# Designing a minibinder for a Tabrizicola Hint domain-containing protein

The binder covers two extended stretches of the target and a short helix, a surface where exposed backbone runs beside hydrophobic and charged side chains. The target is a Hint domain-containing protein from Tabrizicola sp., and the binder has 68 residues. All structures and binding outcomes here come from computational prediction, not experiment.

Target sequence: MAHSQFEDRATMSSSGSVIELDRFRRIKEALSGLVRPEEQNRPEPRLAWYLPGLNGKSRISTTFGELPVEALRVRDDLRTYSGASATVQEVDRIHLDQDFLRKQPSALPIRIPANAFGPGRPSQDMLLSPGQEICPDAHVATTFVKANELRSRFNPDLAQATGLTYFRIHCGTPAIVRVDGIWIRIKP

Starting binder: QRRERDYYLSYEEEDGEDVYRLERDGEGTIRYQLLENGEKVLVLATNVSDEDLREMVRFIFRIFRVEQ

Co-folded model of the target and the binder:
């Protein structure tokens, strides 16, 4: 469908709208006719899944003990690296179906085997969205890497390709929390 | 009390084009396409308020980044 819709498309958008879609299509069409074959054959930048996210079965440290991430509720208090607690204010569940994952395999979680960074780190196999920041260090939460940066050591978990749900937790402030014995960074 | 939200991401091919969908908690659906330079293009918003539209579009732009 390349044209405007009558329903509720009268809204504006920060980066795209029906007008921009039609404009983009005309631009793409014009560029296709003017682009030389070698330029058209150049590797184009690939979009990759960037969003942070945790698996629901991961265990997160709260002031009342460890809970599965999927059991967290708004108002639960998380233990943080600083020693202060952080109160859960929002929980986003992001569901990716099989067709989405087939077209966007970059969204598949990276599997970090239990004990990959030392005894109990992680305490169980850990499934992480590629954009999730973690700290492999045992004692200080100073150097964070995205799970995607660890692809040289760890593989995506292809068993998740039939569908998966990522959890994102927001506490209103940045926080470093403990999940499966690993320090992870959560953003407001 | 909508501080626990469900986002549903799906895909279907429409007329030879890849079309992605984002749905949030019965708040309507945004269909979009991904362009090579990392831009997203809004195709159709159904049953989405102006406030929800801005939030859902912002979410779409945070999902993907250009891989180096």
């Amino acid at each position: 469908m390349a044209h405007s819709q009558f329903e509720d498309r009268a809204t504006m958008s920060s980066s795209g709208s029906v007008i921009e879609l039609d404009r983009f299509r005309r631009i793409k069409e014009a560029l296709s006719g003017l682009v030389r074959p070698e330029e058209q054959n150049r590797p184009e930048p690939r979009l990759a899944w960037y969003l942070p996210g945790l698996n629901g079965k991961s265990r997160i440290s709260t002031t009342f003990g460890e809970l599965p991430v999927e059991a967290l509720r708004v108002r639960d208090d998380l233990r943080t690296y600083s020693g202060a607690s952080a109160t859960v204010q929002e929980v986003d569940r992001i569901h990716l179906d099989q067709d989405f994952l087939r077209k966007q395999p970059s969204a598949l979680p990276i599997r970090i085997p239990a004990n990959a960074f030392g005894p109990g780190r992680p305490s169980q196999d850990m499934l992480l969205s590629p954009g999730q920041e973690i700290c492999p260090d045992a004692h200080v939460a100073t150097t964070f890497v995205k799970a995607n940066e660890l692809r040289s050591r760890f593989n995506p978990d292809l068993a998740q390709a039939t569908g998966l749900t990522y959890f994102r937790i927001h506490c209103g402030t940045p926080a470093i929390v403990r999940v499966d014995g690993i320090w992870i960074r959560i953003k407001p | 009390q909508r501080r626990e939200r469900d986002y549903y991401l799906s895909y279907e091919e429409e007329d030879g084009e890849d079309v992605y969908r984002l749905e949030r908690d019965g708040e309507g659906t945004i269909r979009y396409q991904l362009l090579e330079n990392g831009e997203k293009v809004l195709v159709l918003a159904t049953n989405v308020s102006d406030e929800d539209l801005r939030e859902m579009v912002r979410f779409i732009f945070r999902i993907f980044r250009v891989e180096q």

The binder's first strand pairs with the target from Val91 to Asp97, and its last strand pairs with target Arg46 and Ala48. Each mutant is built on the best design so far, the incumbent, and compared with it.

## D18I + A45N

Which is predicted to bind more tightly, this mutant or the incumbent? The incumbent. On the binder's second strand, Ile18 still touches target Lys103 but cannot form the salt bridge that Asp18 makes, a plausible cost. Binder position 45, on the fourth strand, has no steady contact either way.

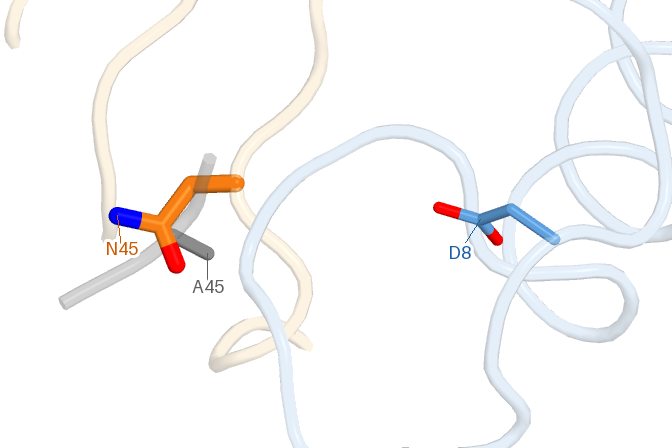
A45N near target Asp8, with the old side chain gray, the new one orange and target residues blue. The close-ups each come from a single predicted structure, whose polar contacts are dashed; the text goes by what most predictions agree on, which may be fewer bonds.

## L9F + L34Y

Is there any binding benefit? None; the pair is a predicted liability. On the binder's first strand, Leu9 nestles against target Trp49, Leu96 and Phe100. Phe9 trades Trp49 for Ile94 and the binder shifts, suggesting that a ring fits less well. Binder Tyr34 keeps leucine's contact with target Leu47.

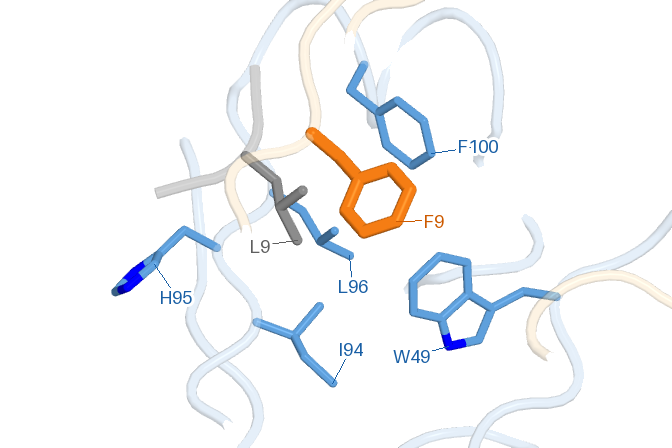
L9F beside target Trp49, Ile94, His95, Leu96 and Phe100.

## E36P + I63Q

Is there any binding penalty? None; the model finds a bonus, and this mutant becomes the incumbent. Proline replaces a binder loop glutamate lying near target Glu44, probably relieving repulsion. In the binder's helix, Gln63 retains isoleucine's contact with target Trp49 and backbone bond to Tyr50. As the binder resettles, its Leu34 reaches target Gln104 and its Glu67 hydrogen-bonds to target Asn148. Neither mutation can take sole credit.

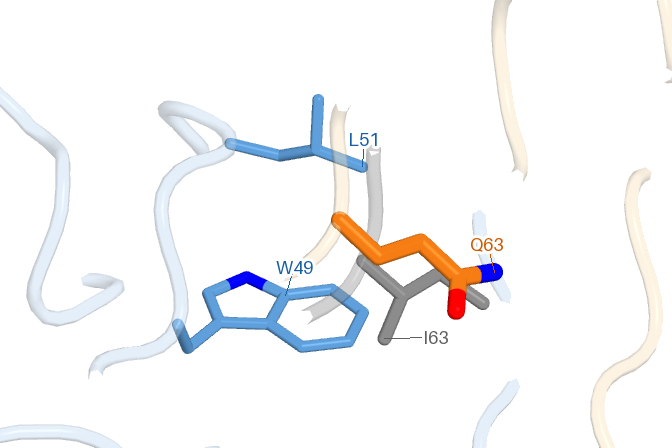
I63Q beside target Trp49 and Leu51.

## L9K + E67K

Does the mutant or the incumbent bind better? The incumbent, by a wide predicted margin; the mutant has no reliable placement. Binder Lys9 would bring charge into leucine's hydrophobic niche, while Lys67 would turn a salt bridge with target Arg46 into repulsion. Either could be responsible.

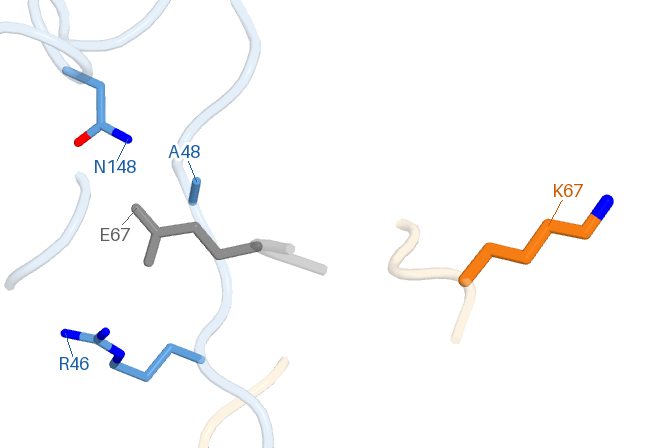
E67K, overlaid on the earlier pose, with target Arg46, Ala48 and Asn148.

## D6Y + E67D

Does binding gain anything? No benefit and no harm are predicted. Binder Tyr6 rests on target Arg93 but lacks aspartate's salt bridge there and hydrogen bond to His95. The shorter binder Asp67 loses the bridge to target Arg46 while keeping the backbone pairing. Binder Glu4 also lets go of target Val74 and Arg93, so these polar contacts appear dispensable.

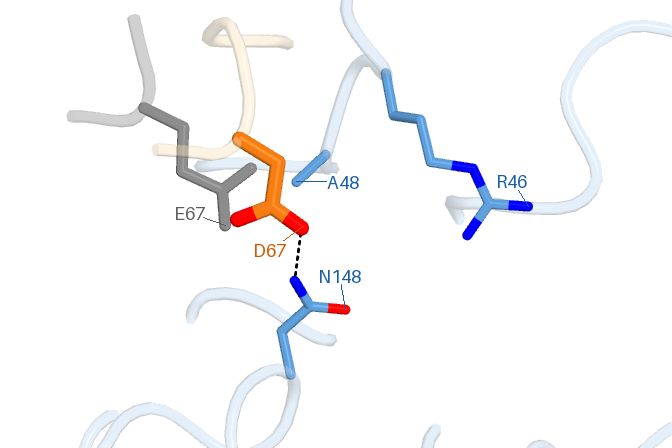
E67D beside target Arg46, Ala48 and Asn148.

## E4W + Q63V

Does binding pay a price? Yes, a predicted penalty. Binder Trp4 exchanges salt bridges with target Arg73 and Arg93 for packing against Glu70, Val91, Arg93 and Phe167. Binder Arg3 loses its backbone bond to target Val91, so the bulky ring may unsettle the strand's end. Binder Val63 keeps target Trp49 and adds Leu51.

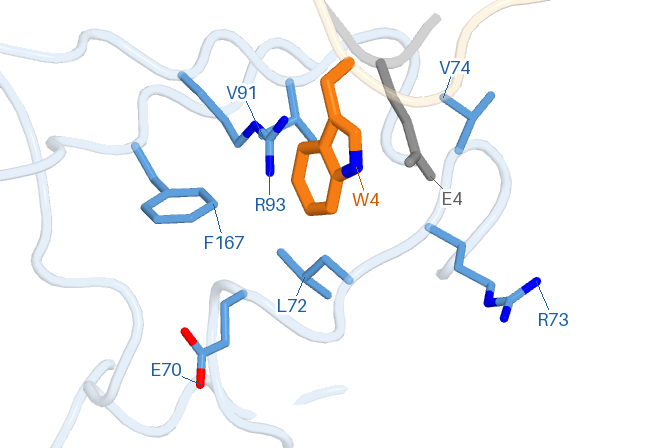
E4W among target Glu70, Leu72, Arg73, Val74, Val91, Arg93 and Phe167.

## R3L + A45I

Which holds the target more tightly, mutant or incumbent? Neither; they look equivalent in the model. Near the binder's N-terminus, Leu3 preserves the backbone bond to target Val91 and adds contact with Val74, to no evident advantage. Binder Ile45, like alanine, makes little contact.

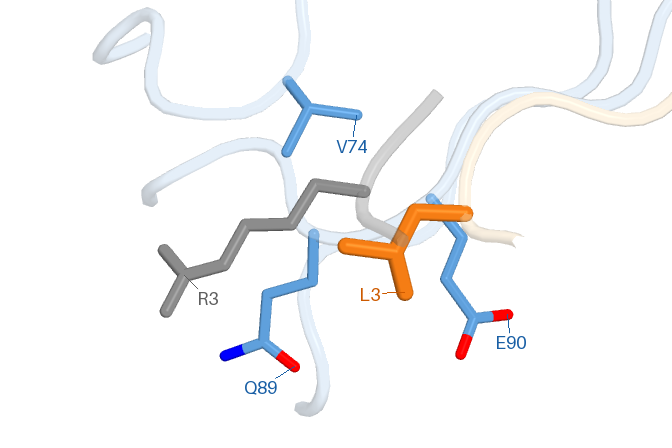
R3L near target Val74, Gln89 and Glu90.

## Y7K + D15M

Do these mutations help? No, they are a severe predicted liability, leaving the binder's position uncertain. Binder Tyr7 lies against target Asp92 and Ile94 in the middle of the paired strand, and lysine may replace that broad ring poorly. Binder Met15 also removes a loop salt bridge to target Arg25, so the blame cannot be assigned.

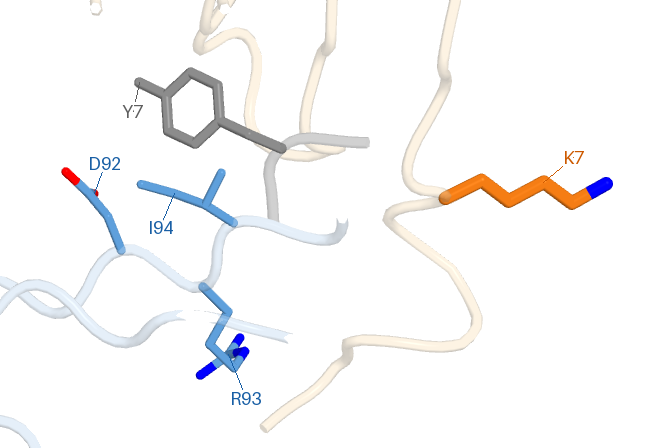
Y7K, overlaid on the earlier pose, with target Asp92, Arg93 and Ile94.

## Y20T + N37F

Is there a cost to binding? Yes, a large predicted one. From the binder's second strand, Tyr20 spans target Phe100, Lys103 and Gln104 and hydrogen-bonds to the last. The small threonine reaches only Phe100, which likely matters more than the new contact between the binder's loop residue Phe37 and target Val35.

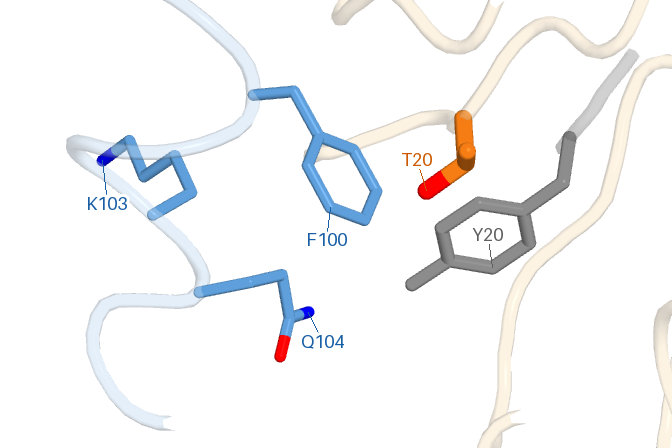
Y20T facing target Phe100, Lys103 and Gln104.

## D18N + F59Q

Which is expected to bind better, mutant or incumbent? The incumbent, by far. Phe59 in the binder's helix covers target Leu51 and Ile94; glutamine abandons both for a hydrogen bond involving target Arg168. Neutral binder Asn18 only grazes target Lys103. Lost hydrophobic cover and the lost salt bridge may both contribute.

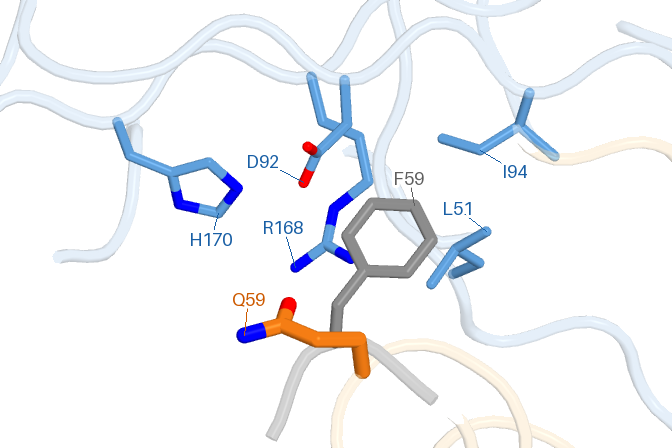
F59Q with target Leu51, Asp92, Ile94, Arg168 and His170.

## L9E + Y11S

Is anything gained here? No, predicted binding suffers heavily, and no dependable pose emerges. Binder Glu9 would place a negative charge among hydrophobic target residues. Further along the strand, Ser11 removes the ring that leans on target Asp99 and Lys103.

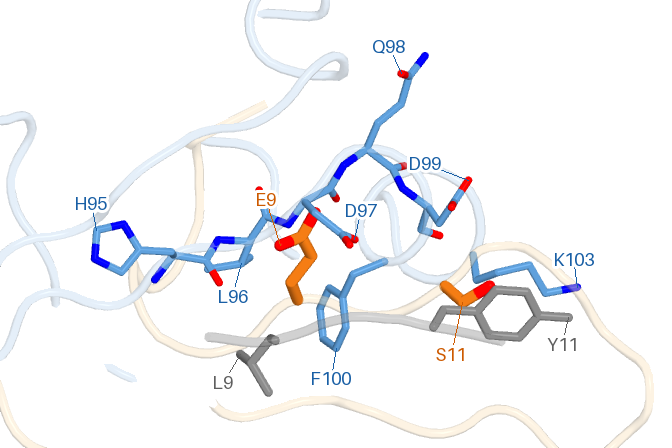
L9E + Y11S, overlaid on the earlier pose, with target His95 through Phe100 and Lys103.

## R5W + L9Y

Is any penalty expected? Yes, a steep one. Binder Trp5 loses arginine's backbone bonds to target Val91 and Arg93 and touches His95 instead. Binder Asp6 now pairs with target Arg93, suggesting that the strand has slipped. Binder Tyr9 keeps leucine's partners and adds target Ile94, though its bulk may contribute to the displacement.

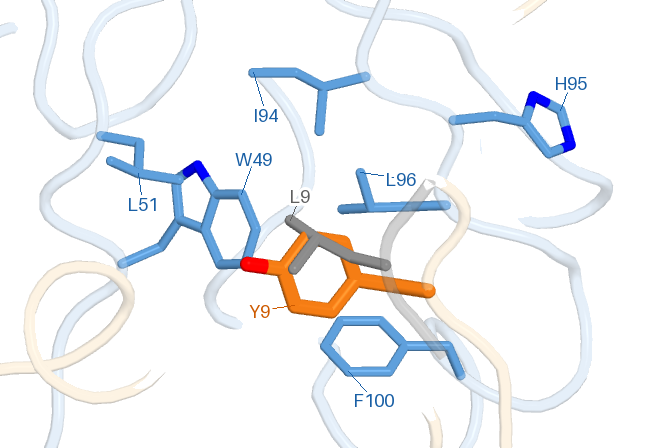
L9Y beside target Trp49, Leu51, Ile94, His95, Leu96 and Phe100.

## L44D + Q63T

Does the mutant or the incumbent have the tighter grip? Neither, by prediction. Binder Leu44, on the fourth strand, only brushes target Phe6 and Glu7, so aspartate has little to lose. Binder Thr63 preserves glutamine's contacts with target Trp49 and Tyr50.

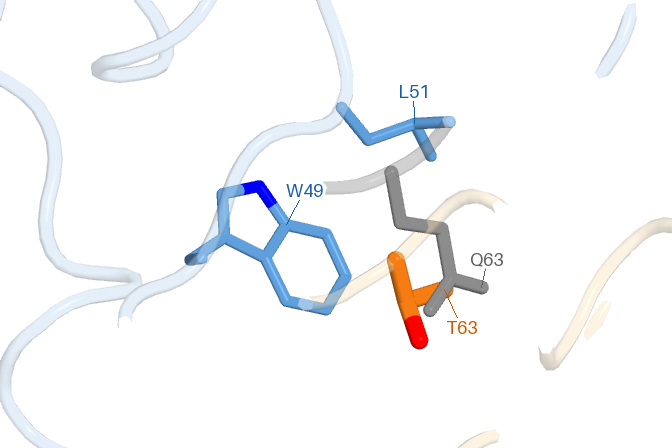
Q63T, from the L44D + Q63T mutant, beside target Trp49 and Leu51.

## V43L + Q63T

Does this pairing offer a benefit? The model shows neither benefit nor harm. Binder Val43 scarcely meets target Arg9, and leucine finds no steady partner. Binder Thr63 keeps its contacts and also reaches target Leu51, again suggesting that glutamine is not essential.

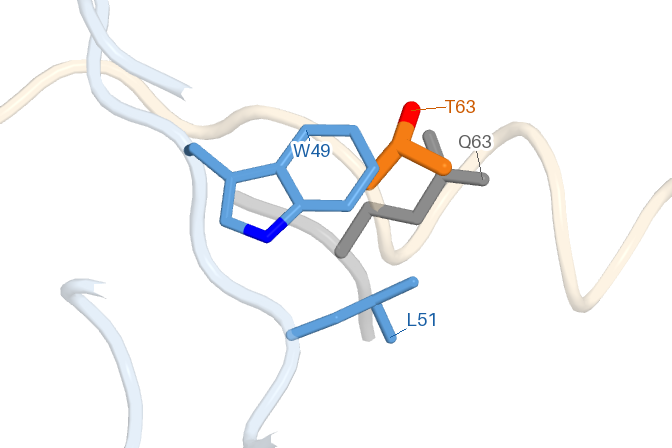
Q63T, from the V43L + Q63T mutant, beside target Trp49 and Leu51.

## L35Y + K40V

Does binding suffer? No, it is predicted to improve, and this mutant becomes the incumbent. Binder Lys40 has no steady partner, whereas Val40 forms a backbone bond with target Glu29 and packs against Leu31. Neighboring binder Val41 meets target Arg26. Valine favors strands and may help the fourth strand pair with this part of the target. Binder Tyr35 only skims target Arg26 and Leu47, but its share is not isolated.

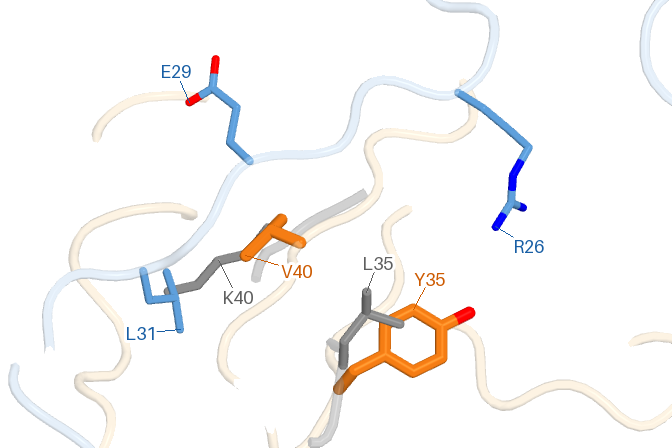
K40V + L35Y, with the old binder overlaid on the new pose, near target Arg26, Glu29 and Leu31.

## T46S + D50R

Which is predicted to bind more strongly, mutant or incumbent? Neither; they look alike. In the binder's helix, Arg50 loses aspartate's salt bridge to target Arg23, while binder Ser46 stays as peripheral as threonine. A new contact between binder Phe61 and target Phe24 may compensate.

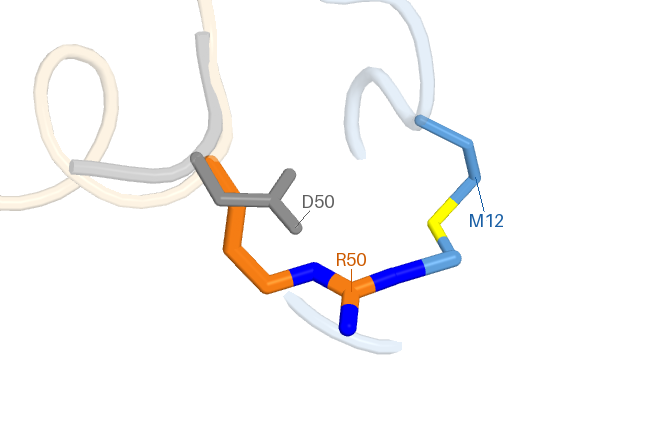
D50R, with the old binder overlaid on the new pose, near target Met12.

## The final design

The best design carries L35Y + E36P + K40V + I63Q. It is predicted to bind better than the start, with a confidently modelled interface.

Final binder: QRRERDYYLSYEEEDGEDVYRLERDGEGTIRYQLYPNGEVVLVLATNVSDEDLREMVRFIFRQFRVEQ

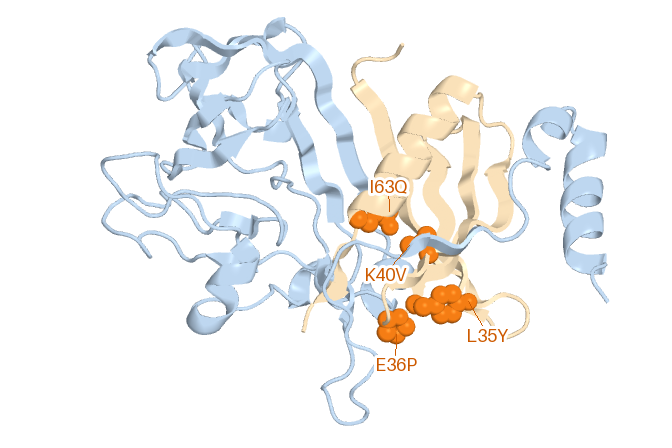
The final complex, with the target pale blue, the binder pale orange and side chains that differ from the start as orange spheres.

## What this target wants

The predictions favor backbone pairing along three target stretches: Val91 to Asp97, Arg46 to Tyr50, and Ile27 to Leu31. A strand-forming valine at binder position 40 appears to suit the third.

Because the mutations come in pairs, individual preferences are inferences. The binder seems to need leucine at 9, against target Trp49, Leu96 and Phe100, and aromatic rings at 7, 11, 20 and 59. Binder Phe64, never mutated, also packs extensively around target Trp49 and Phe100. Aspartate at binder position 18 complements target Lys103, while 63 accepts glutamine or threonine. Binder positions 3, 6, 43, 44, 46 and 50 tolerate the changes tried.

The predictions argue against charge or rings at binder position 9, tryptophan at 4 or 5, and stripping away the interface aromatics. They also discourage like charges facing each other, such as binder Glu36 near target Glu44 or binder Lys67 near target Arg46.